# Mutations in an antibody Fv designed against FliS

The target is FliS, a flagellar secretion chaperone from Bacillota.

Target sequence: MKRGDSMDRYSNGYEVYQENQISTSSRSGLLLMLYDGALKFLRFALTAMEEKKVEEAHGNLVKVQDILNELMATLNFDAGEIAGKLYSLYEYMNQELIDANIQKDSEKVEKVYGMLEELRNAWAKAMDPA

Starting Fv, numbered sequentially along each chain: VH: EVQLQESGPSLVKPSQTLSLTCSVTGDSVTSGPWSWIRKFPGNKLEYMGYIFLLGSTHYHPSLKSRISITRDTSKNQYYLQLNSVTTEDTATYYCARRPFDYWGQGTSVTVSS VL: DIVLTQSPATLSVTPGDSVSLSCRASQSLKFDLHWYQQKSHESPRLLIKYAFLLVSGIPSRFSGSGSGTDFTLSINSVETEDFGMYFCQQSYNSPWTFGGGTKLEIK

Predicted starting complex, target first:
């Protein structure tokens, strides 16, 4: 057990999950590309919504939902219960985007953008702890 | 490393406009969202609003009629304007990046005659 | 506006104790609840995002749990550096709001 950097396996399942996925998953290198793609399509959707291009906004939001489904499909439920919580979080993001499209609510799209950016940055840091 | 620094007056008279600047280093103000938060006497925090990467703004409804958040990409700064202040606007004002990992040190503003 | 009620208002403990701080929302937030620490003379520091995700660089003795309306921040074996104010904040609906805070102080 490292001093000042104690591993509390009962309190920090997310860091354990990340380390396991990085060390054992053949798809860990694609994870950041999926996040970056989703963030790109969210930016395109926001621009389309501002310009009132309904079909274009819808198309970009569907692409994000496809990426969220892929992220959910890559979860490793054998690595502990954190995968179930992450699945629920991705499903919540999916529902927010569906509601945003129906309600024409760009603030919901901006919220999902922030959520994905935060997750993306956490994974980037875990993959490159320099 | 992202760093934020608030600047502006420490004393503003009632009915005037409070204007604050947040100087950002280590990131672009176009990579939003960039927020203003204030802490009242008594430790109550209030989220005032933010400017998002495409320039859209979102404000606390109680402030909407008198708040403006803008940015200047050439100076890498973003700004708070709060019109028609009263003594109830006395607070410590923070700029922060969402998800709020990066906060300025805060600037104390007193509204008094 | 979504009201966040933190309890207790003050929690007095001895270093080494394990503690839990409560945040209750006036409506479901799903996972959009975040926890901050603010020590004397410092700016707030994010500890937990989205109810359960520990921020990188925060000691693993901190953990978050809950969803919906009831959320908990747990500190396993409080250290002297942990004393200060703790705030919850929701980002589910505008306006985003903070709880009133819990002061964690030495007994």
């Amino acid at each position: 057990m490292k001093r000042g950097d104690s591993m509390d396996r009962y309190s920090n399942g997310y860091e354990v999950y990340q380390e396991n996925q990085i060390s054992t998953s053949s798809r860990s290198g694609l994870l950041l590309m999926l996040y970056d793609g989703a963030l790109k399509f969210l930016r395109f959707a926001l621009t389309a919504m501002e310009e009132k291009k309904v079909e274009e906004a819808h198309g970009n939001l569907v692409k994000v939902q496809d990426i969220l489904n892929e992220l959910m499909a890559t979860l490793n439920f054998d690595a502990g219960e954190i995968a179930g919580k992450l699945y629920s979080l991705y499903e919540y993001m999916n529902q927010e985007l569906i509601d945003a499209n129906i309600q024409k609510d760009s603030e919901k799209v901006e919220k999902v953008y922030g959520m994905l950016e935060e997750l993306r940055n956490a994974w980037a840091k875990a993959m490159d702890p320099a | 490393e992202v760093q934020l620094q608030e600047s502006g007056p420490s004393l503003v008279k009632p009915s005037q406009t409070l204007s604050l600047t947040c100087s950002v280093t280590g990131d672009s103000v176009t990579s939003g969202p960039w927020s203003w938060i204030r802490k009242f006497p008594g430790n109550k925090l209030e989220y005032m609003g933010y400017i998002f990467l495409l320039g859209s703004t979102h404000y606390h409804p109680s402030l909407k009629s008198r708040i403006s958040i803008t940015r200047d990409t050439s100076k890498n700064q973003y700004y708070l304007q709060l019109n028609s202040v009263t003594t109830e606007d006395t607070a410590t004002y923070y700029c922060a990046r969402r998800p709020f990992d990066y906060w300025g040190q805060g600037t104390s503003v007193t509204v008094s005659s | 506006d979504i009201v966040l009620t933190q309890s207790p208002a003050t929690l007095s403990v001895t270093p080494g104790d394990s503690v839990s701080l409560s945040c209750r929302a006036s409506q479901s937030l799903k996972f959009d609840l975040h926890w901050y620490q603010q020590k004397s003379h410092e700016s707030p520091r994010l500890l937990i995002k989205y109810a359960f995700l520990l921020v990188s660089g925060i000691p693993s003795r901190f953990s978050g749990s809950g969803s919906g309306t009831d959320f908990t921040l747990s500190i396993n074996s409080v250290e002297t550096e942990d004393f200060g104010m703790y705030f919850c904040q929701q980002s589910y609906n505008s306006p985003w709001t903070f709880g009133g805070g819990t002061k964690l102080e030495i007994k």

The structures and binding outcomes described here are all computed predictions, not measurements.

## CDR-L2 and CDR-H2

Step 1 introduces light L53I/S56N, and predicted engagement with the target fades. In CDR-L2, Ile53 keeps the contact that Leu53 makes with target Tyr14 and also reaches target Leu119, while Asn56 lies against target Lys125 as Ser56 does. The added hydrophobic contact brings no net benefit, and the contacts do not explain the decline. The starting design remains the parent sequence.

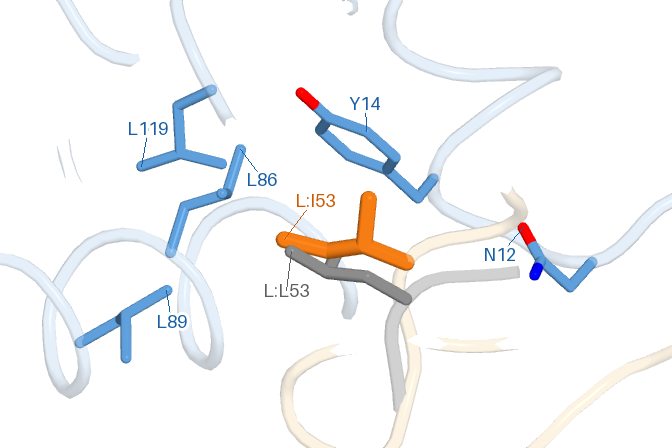
Light L53I near target Asn12, Tyr14 and Leu119, with the old side chain in gray, the new one in orange and target residues in blue. In every panel, a dashed line is a polar contact in that particular model; the description keeps to bonds found in a majority of the models.

In step 2, heavy F52G with light K30M is predicted to perform on a par with the parent sequence. Heavy Phe52, in CDR-H2, rests against target Leu46, Glu110 and Tyr113, whereas glycine only grazes Glu110. Light Met30, in CDR-L1, preserves the contact with target Tyr92. Heavy His58 loses its hydrogen bond to target Glu110, heavy Asp101 comes near the like-charged target Glu118, and light Ser91 gains a backbone hydrogen bond to target Lys111. Gains and losses may cancel, and neither mutation is kept.

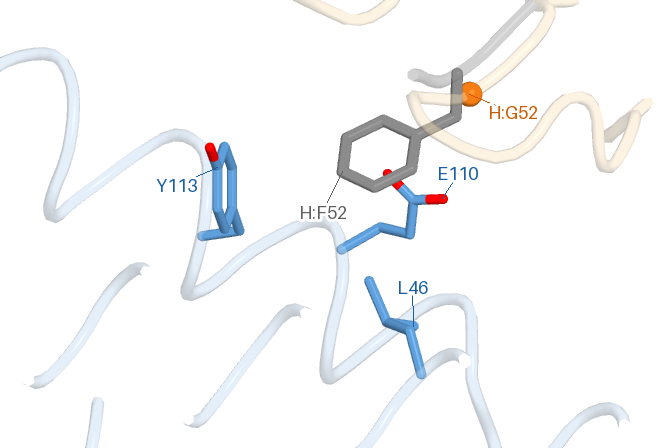
Heavy F52G beside target Leu46, Glu110 and Tyr113.

Step 3 evaluates light Y50E/Y92W, and the predicted verdict is a large loss. In the parent sequence, light Tyr50 of CDR-L2 lies against target Met115 and Glu118 and hydrogen-bonds to the latter, while light Tyr92 of CDR-L3 meets the target's own Tyr92. The variant cannot be placed reliably, so its contacts are unknown. Glutamate would remove an aromatic surface and bring negative charge close to Glu118, a plausible penalty, although the bulkier tryptophan may also contribute. Both are discarded.

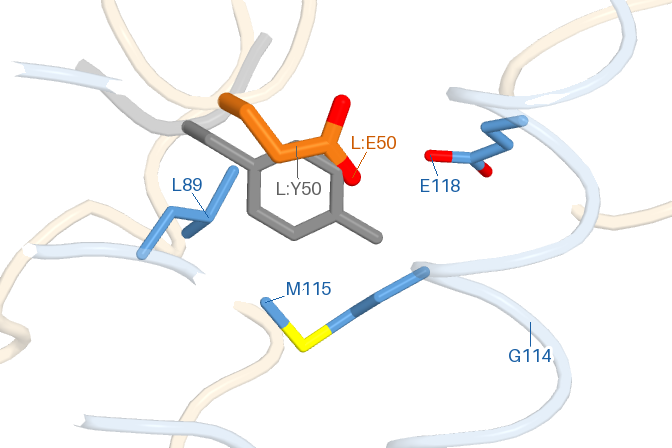
Light Y50E with target Leu89, Gly114, Met115 and Glu118.

With heavy R98P and light Y50M in step 4, engagement likely weakens, and the parent sequence stands. Again no dependable binding pose emerges. Methionine is hydrophobic but offers neither the ring of light Tyr50 nor its hydrogen bond to target Glu118. Heavy Arg98, in CDR-H3, only brushes target Gly114 and Glu118, but proline removes a positive charge near an acidic surface and could reshape the loop. Either change might be responsible.

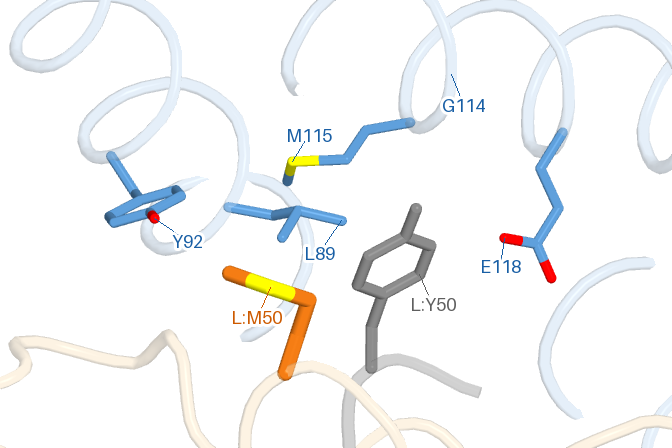
Light Y50M with target Leu89, Tyr92, Gly114, Met115 and Glu118.

In step 5, the form carrying heavy L53I and light K30S is predicted to outperform the parent sequence. Heavy Ile53, in CDR-H2, keeps the contact with target Tyr113 but gives up the one Leu53 makes with target Arg43. Light Ser30 meets target Tyr92 as the lysine does, so that contact needs no long, charged side chain. Light Ser91 gains a backbone hydrogen bond to target Lys111, while light Phe31 leaves target Leu89 and light Ser94 loses its hydrogen bond to target Glu107. These exchanges do not clearly account for the improvement. Both mutations enter the parent sequence.

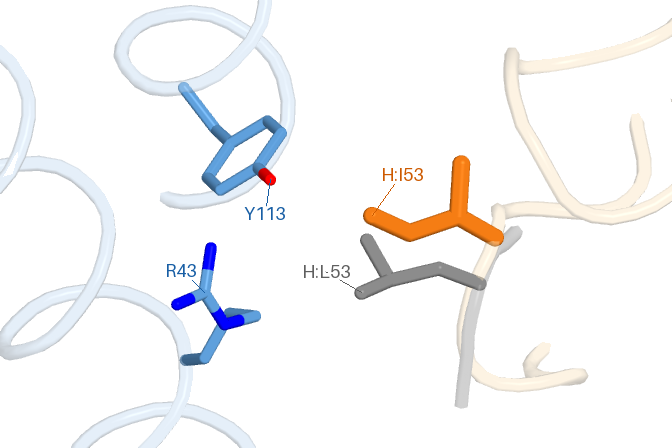
Heavy L53I beside target Arg43 and Tyr113.

## Aromatic positions in both chains

Step 6 tests light F52L/Y92F, for which the computed verdict is a large loss. Light Phe52, in CDR-L2, spans target Ile82 and Lys85, while leucine reaches only Lys85. Light Phe92 retains both the contact with target Tyr92 and the backbone hydrogen bond to target Lys111. The lost hydrophobic contact with Ile82 is the more visible explanation, but removal of the tyrosine hydroxyl cannot be excluded. Neither mutation is retained.

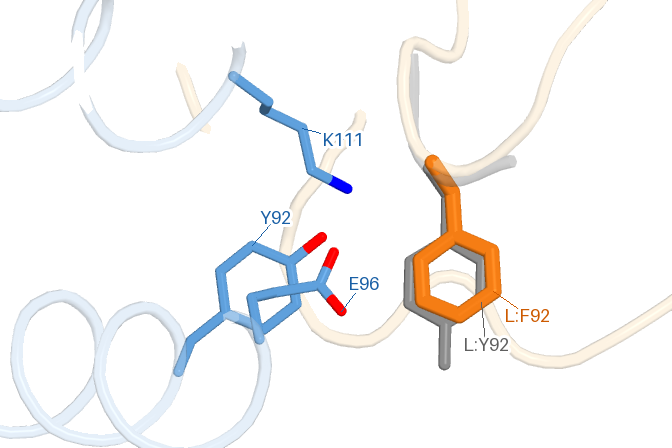
Light Y92F among target Tyr92, Glu96 and Lys111.

Step 7 combines heavy F52L with light S56D; predicted engagement falls sharply, and the pair is dropped. The variant has no trustworthy pose. Leucine may fit poorly where heavy Phe52 meets target Leu46, Glu110 and Tyr113, yet the tolerance of glycine in step 2 argues against simple loss of the ring as the cause. Light Ser56 sits just within reach of target Glu15, so aspartate could add charge repulsion there.

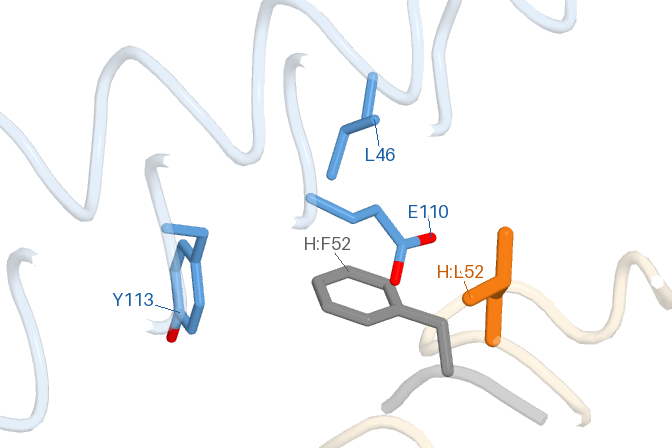
Heavy F52L beside target Leu46, Glu110 and Tyr113.

In step 8, the light S30T/F31P/Y92S form is expected to perform worse than the parent sequence. In CDR-L1, Thr30 makes only marginal contact with target Tyr92, and Pro31 exchanges the contact of Phe31 with target Ser88 for contacts with target Leu89 and Tyr92. Light Ser92 keeps the backbone hydrogen bond to target Lys111 but no longer reaches target Tyr92. The proline may not make up for the looser fit of the other positions around that ring. The set is not adopted.

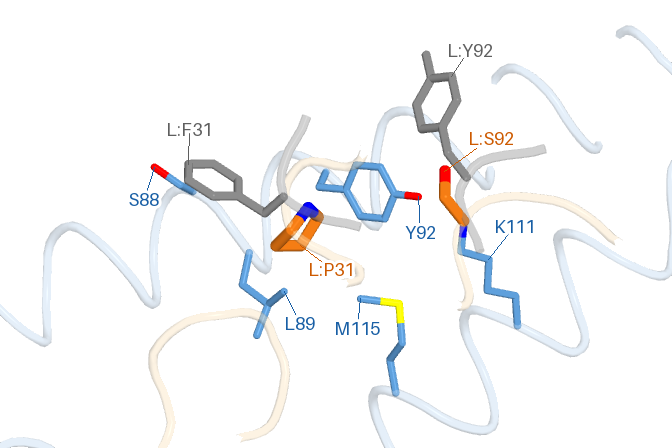
Light Y92S/F31P with target Ser88, Leu89, Tyr92, Lys111 and Met115.

Step 9 assesses heavy F52H with light S91Y/N93E, giving a large predicted loss and leaving the parent sequence unchanged. The binding geometry is uncertain. Histidine puts a more polar ring at the site bordered by target Leu46 and Tyr113. In CDR-L3, tyrosine could crowd the backbone hydrogen bond from Ser91 to target Lys111. Light Asn93 lightly touches target Lys108, so glutamate might seem complementary, but any benefit is hidden in this combination.

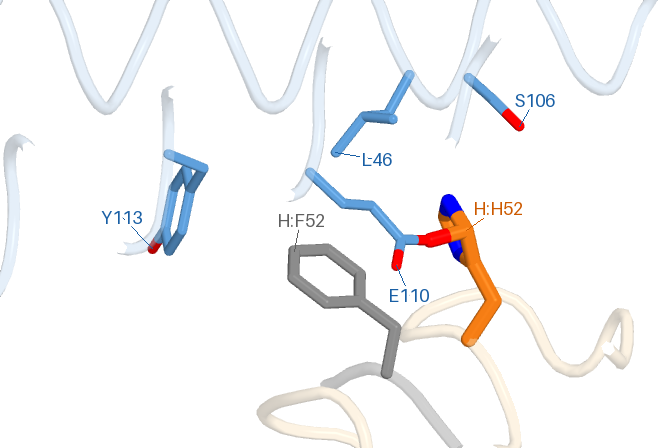
Heavy F52H with target Leu46, Ser106, Glu110 and Tyr113.

## CDR-H2 and CDR-L3 around target Glu107 to Lys111

For heavy F52N/H58R/R98G in step 10, engagement likely drops steeply, and the mutations are set aside. No convincing complex is obtained. Asparagine replaces the hydrophobic ring of heavy Phe52 with a small amide, and arginine replaces heavy His58, which lies against target Glu107 and hydrogen-bonds to target Glu110. Heavy Arg98 now only skims target Lys111, but glycine could loosen CDR-H3. The individual effects cannot be separated.

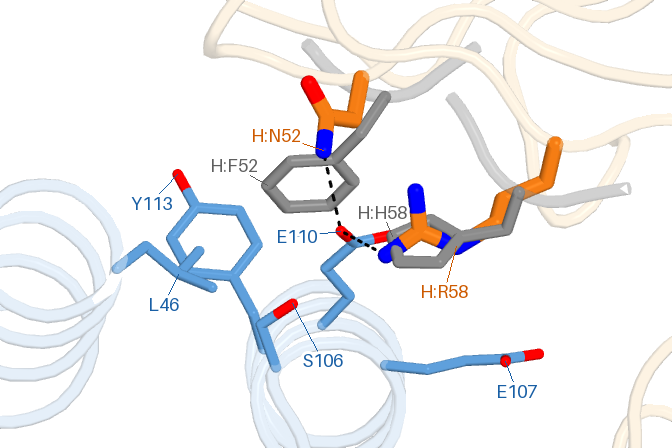
Heavy F52N/H58R with target Leu46, Ser106, Glu107, Glu110 and Tyr113.

In step 11, light Y92T/N93S is predicted to fare worse than the parent sequence and is not kept. Light Thr92 loses the contact with target Tyr92 and the backbone hydrogen bond to target Lys111, which it now scarcely reaches. Light Ser93 makes no persistent contact, and light Ser91 also loses its backbone hydrogen bond to Lys111. CDR-L3 thus appears to disengage; as in step 8, a short side chain at position 92 accompanies a decline.

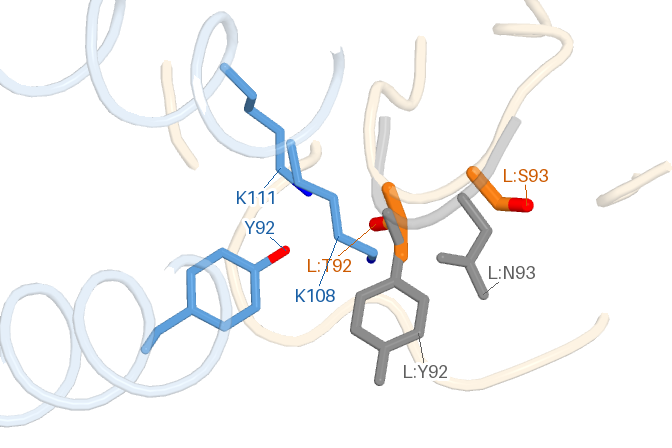
Light Y92T/N93S near target Tyr92, Lys108 and Lys111.

Step 12 examines heavy I53W/H58N, and the modelled verdict is a large loss. With the variant's position unresolved, the explanation is tentative. Tryptophan may be too bulky where heavy Ile53 meets target Tyr113, and asparagine may not reproduce the contacts of heavy His58 with target Glu107 and Glu110. The parent sequence is retained.

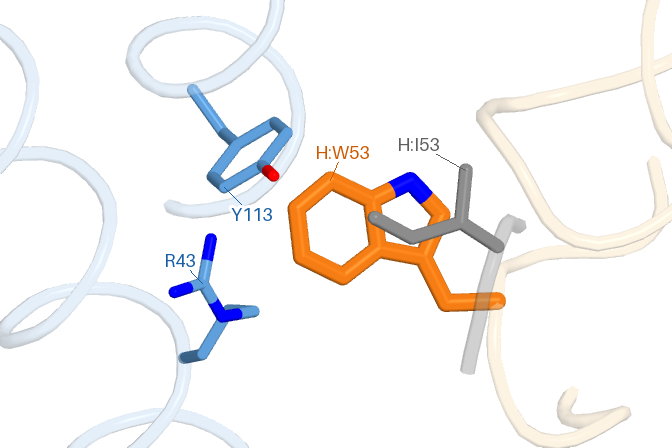
Heavy I53W, with the variant laid onto the earlier design's pose, beside target Arg43 and Tyr113.

Step 13 brings together heavy S56N and light Y50W/Y92K, and predicted engagement intensifies. Light Tyr50 at this stage contacts target Leu89 and Met115; the larger tryptophan keeps these and extends to Glu118 and Leu119. Together with steps 3 and 4, this suggests that the patch suits a broad aromatic ring. Light Lys92 trades the tyrosine's contacts with target Tyr92 and Lys111 for a salt bridge to target Glu96, despite lying near the like-charged target Lys108.

Heavy Asn56, in CDR-H2, maintains the serine's hydrogen bond to target Glu110. Heavy His58 adds a hydrogen bond to target Glu107 and closer contact with Glu110, and heavy Arg98 bonds to the Glu110 backbone, while light Ser91 loses its bond to target Lys111. No single mutation can be credited, and all three are carried forward.

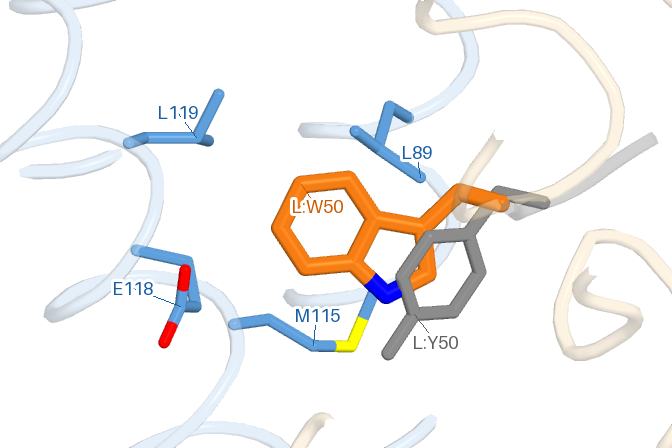
Light Y50W against target Leu89, Met115, Glu118 and Leu119.

## Heavy-chain loops and the acidic surface

In step 14, the heavy N56S/H58R form is expected to perform about as well as the parent sequence. The restored heavy Ser56 still hydrogen-bonds to target Glu110. Heavy Arg58 stays against target Glu107 and replaces the histidine's hydrogen bonds with a salt bridge to Glu110 and a hydrogen bond to target Ser106. Arginine can evidently be accommodated, so it is unlikely to explain step 10 alone. Asn56 and His58 remain in the parent sequence.

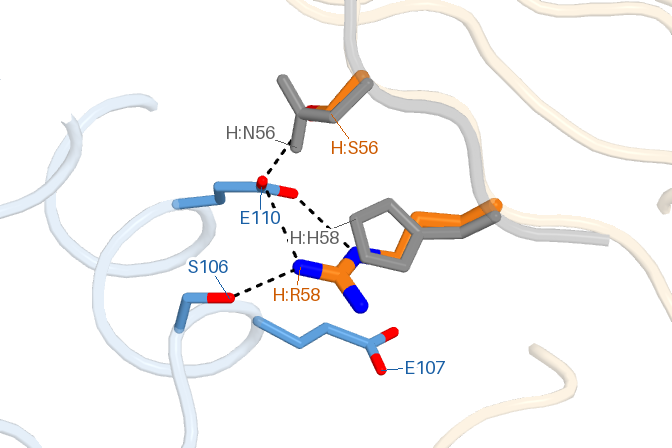
Heavy H58R/N56S with target Ser106, Glu107 and Glu110.

Step 15 evaluates heavy P33A/D101S, and the predicted verdict is a gain. Position 33, in CDR-H1, has no lasting target contact as either proline or alanine. In CDR-H3, Asp101 lies near target Glu118, and serine removes that like-charge pairing without forming a contact of its own. Heavy Arg97 recovers the salt bridge to target Glu117 seen in the starting design, and light Ser91 regains its backbone hydrogen bond to target Lys111, although heavy His58 loses its bond to target Glu107. Relief of repulsion is a reasonable inference, but alanine may also act through loop shape. Both mutations are kept.

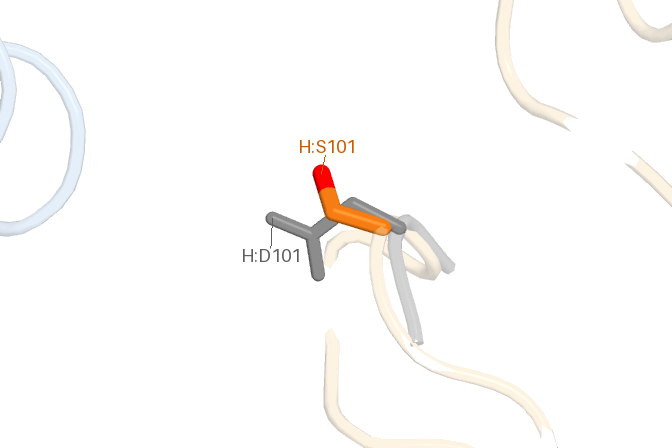
Heavy D101S, with the old binder laid onto the new pose and no target residue close enough to be drawn.

## The complete interface

The best design carries heavy P33A/L53I/S56N/D101S and light K30S/Y50W/Y92K. It is predicted to bind far better than the starting design, with a confidently modelled interface.

Final sequence: VH: EVQLQESGPSLVKPSQTLSLTCSVTGDSVTSGAWSWIRKFPGNKLEYMGYIFILGNTHYHPSLKSRISITRDTSKNQYYLQLNSVTTEDTATYYCARRPFSYWGQGTSVTVSS VL: DIVLTQSPATLSVTPGDSVSLSCRASQSLSFDLHWYQQKSHESPRLLIKWAFLLVSGIPSRFSGSGSGTDFTLSINSVETEDFGMYFCQQSKNSPWTFGGGTKLEIK

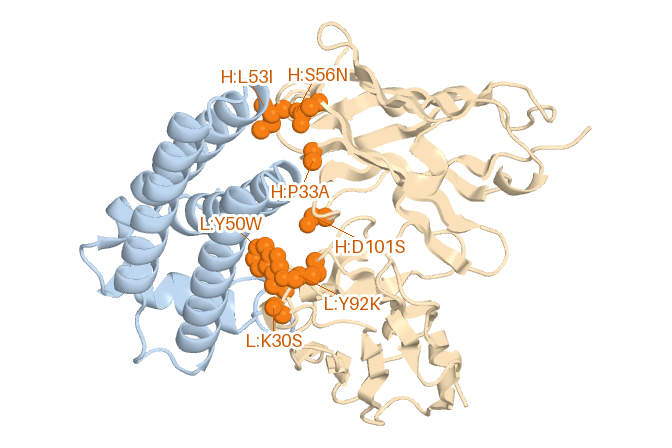
The whole final complex, with the target in pale blue, the binder in pale orange and side chains that differ from the start as orange spheres.

The predictions favor aromatic coverage of the target's hydrophobic surface: light Trp50 over Leu89, Met115 and Leu119, light Phe52 over Ile82, Lys85 and Leu89, and light Phe31 over Ser88, Leu89 and Tyr92. Heavy Phe52 and the compact heavy Ile53 cover target Tyr113, although the neutral glycine variant shows that the ring at heavy 52 is not indispensable.

Around these patches, the predictions favor complementary charges and hydrogen-bond donors. Heavy Arg97 pairs with target Glu117, light Lys49 with Glu118, light Lys92 with Glu96 and light Asp32 with Lys111, with added support from the light Ser91 backbone. Target Glu110 takes hydrogen bonds from heavy Tyr50, Asn56 and His58, and serine at 56 with arginine at 58 serves about equally well.

The predictions disfavor acidic side chains near target Glu118 or Glu15, non-aromatic replacements at light 50 and 52, short side chains at light 92, tryptophan at heavy 53, and proline or glycine at heavy 98. Each of these cautions is inferred from mutations made in combination.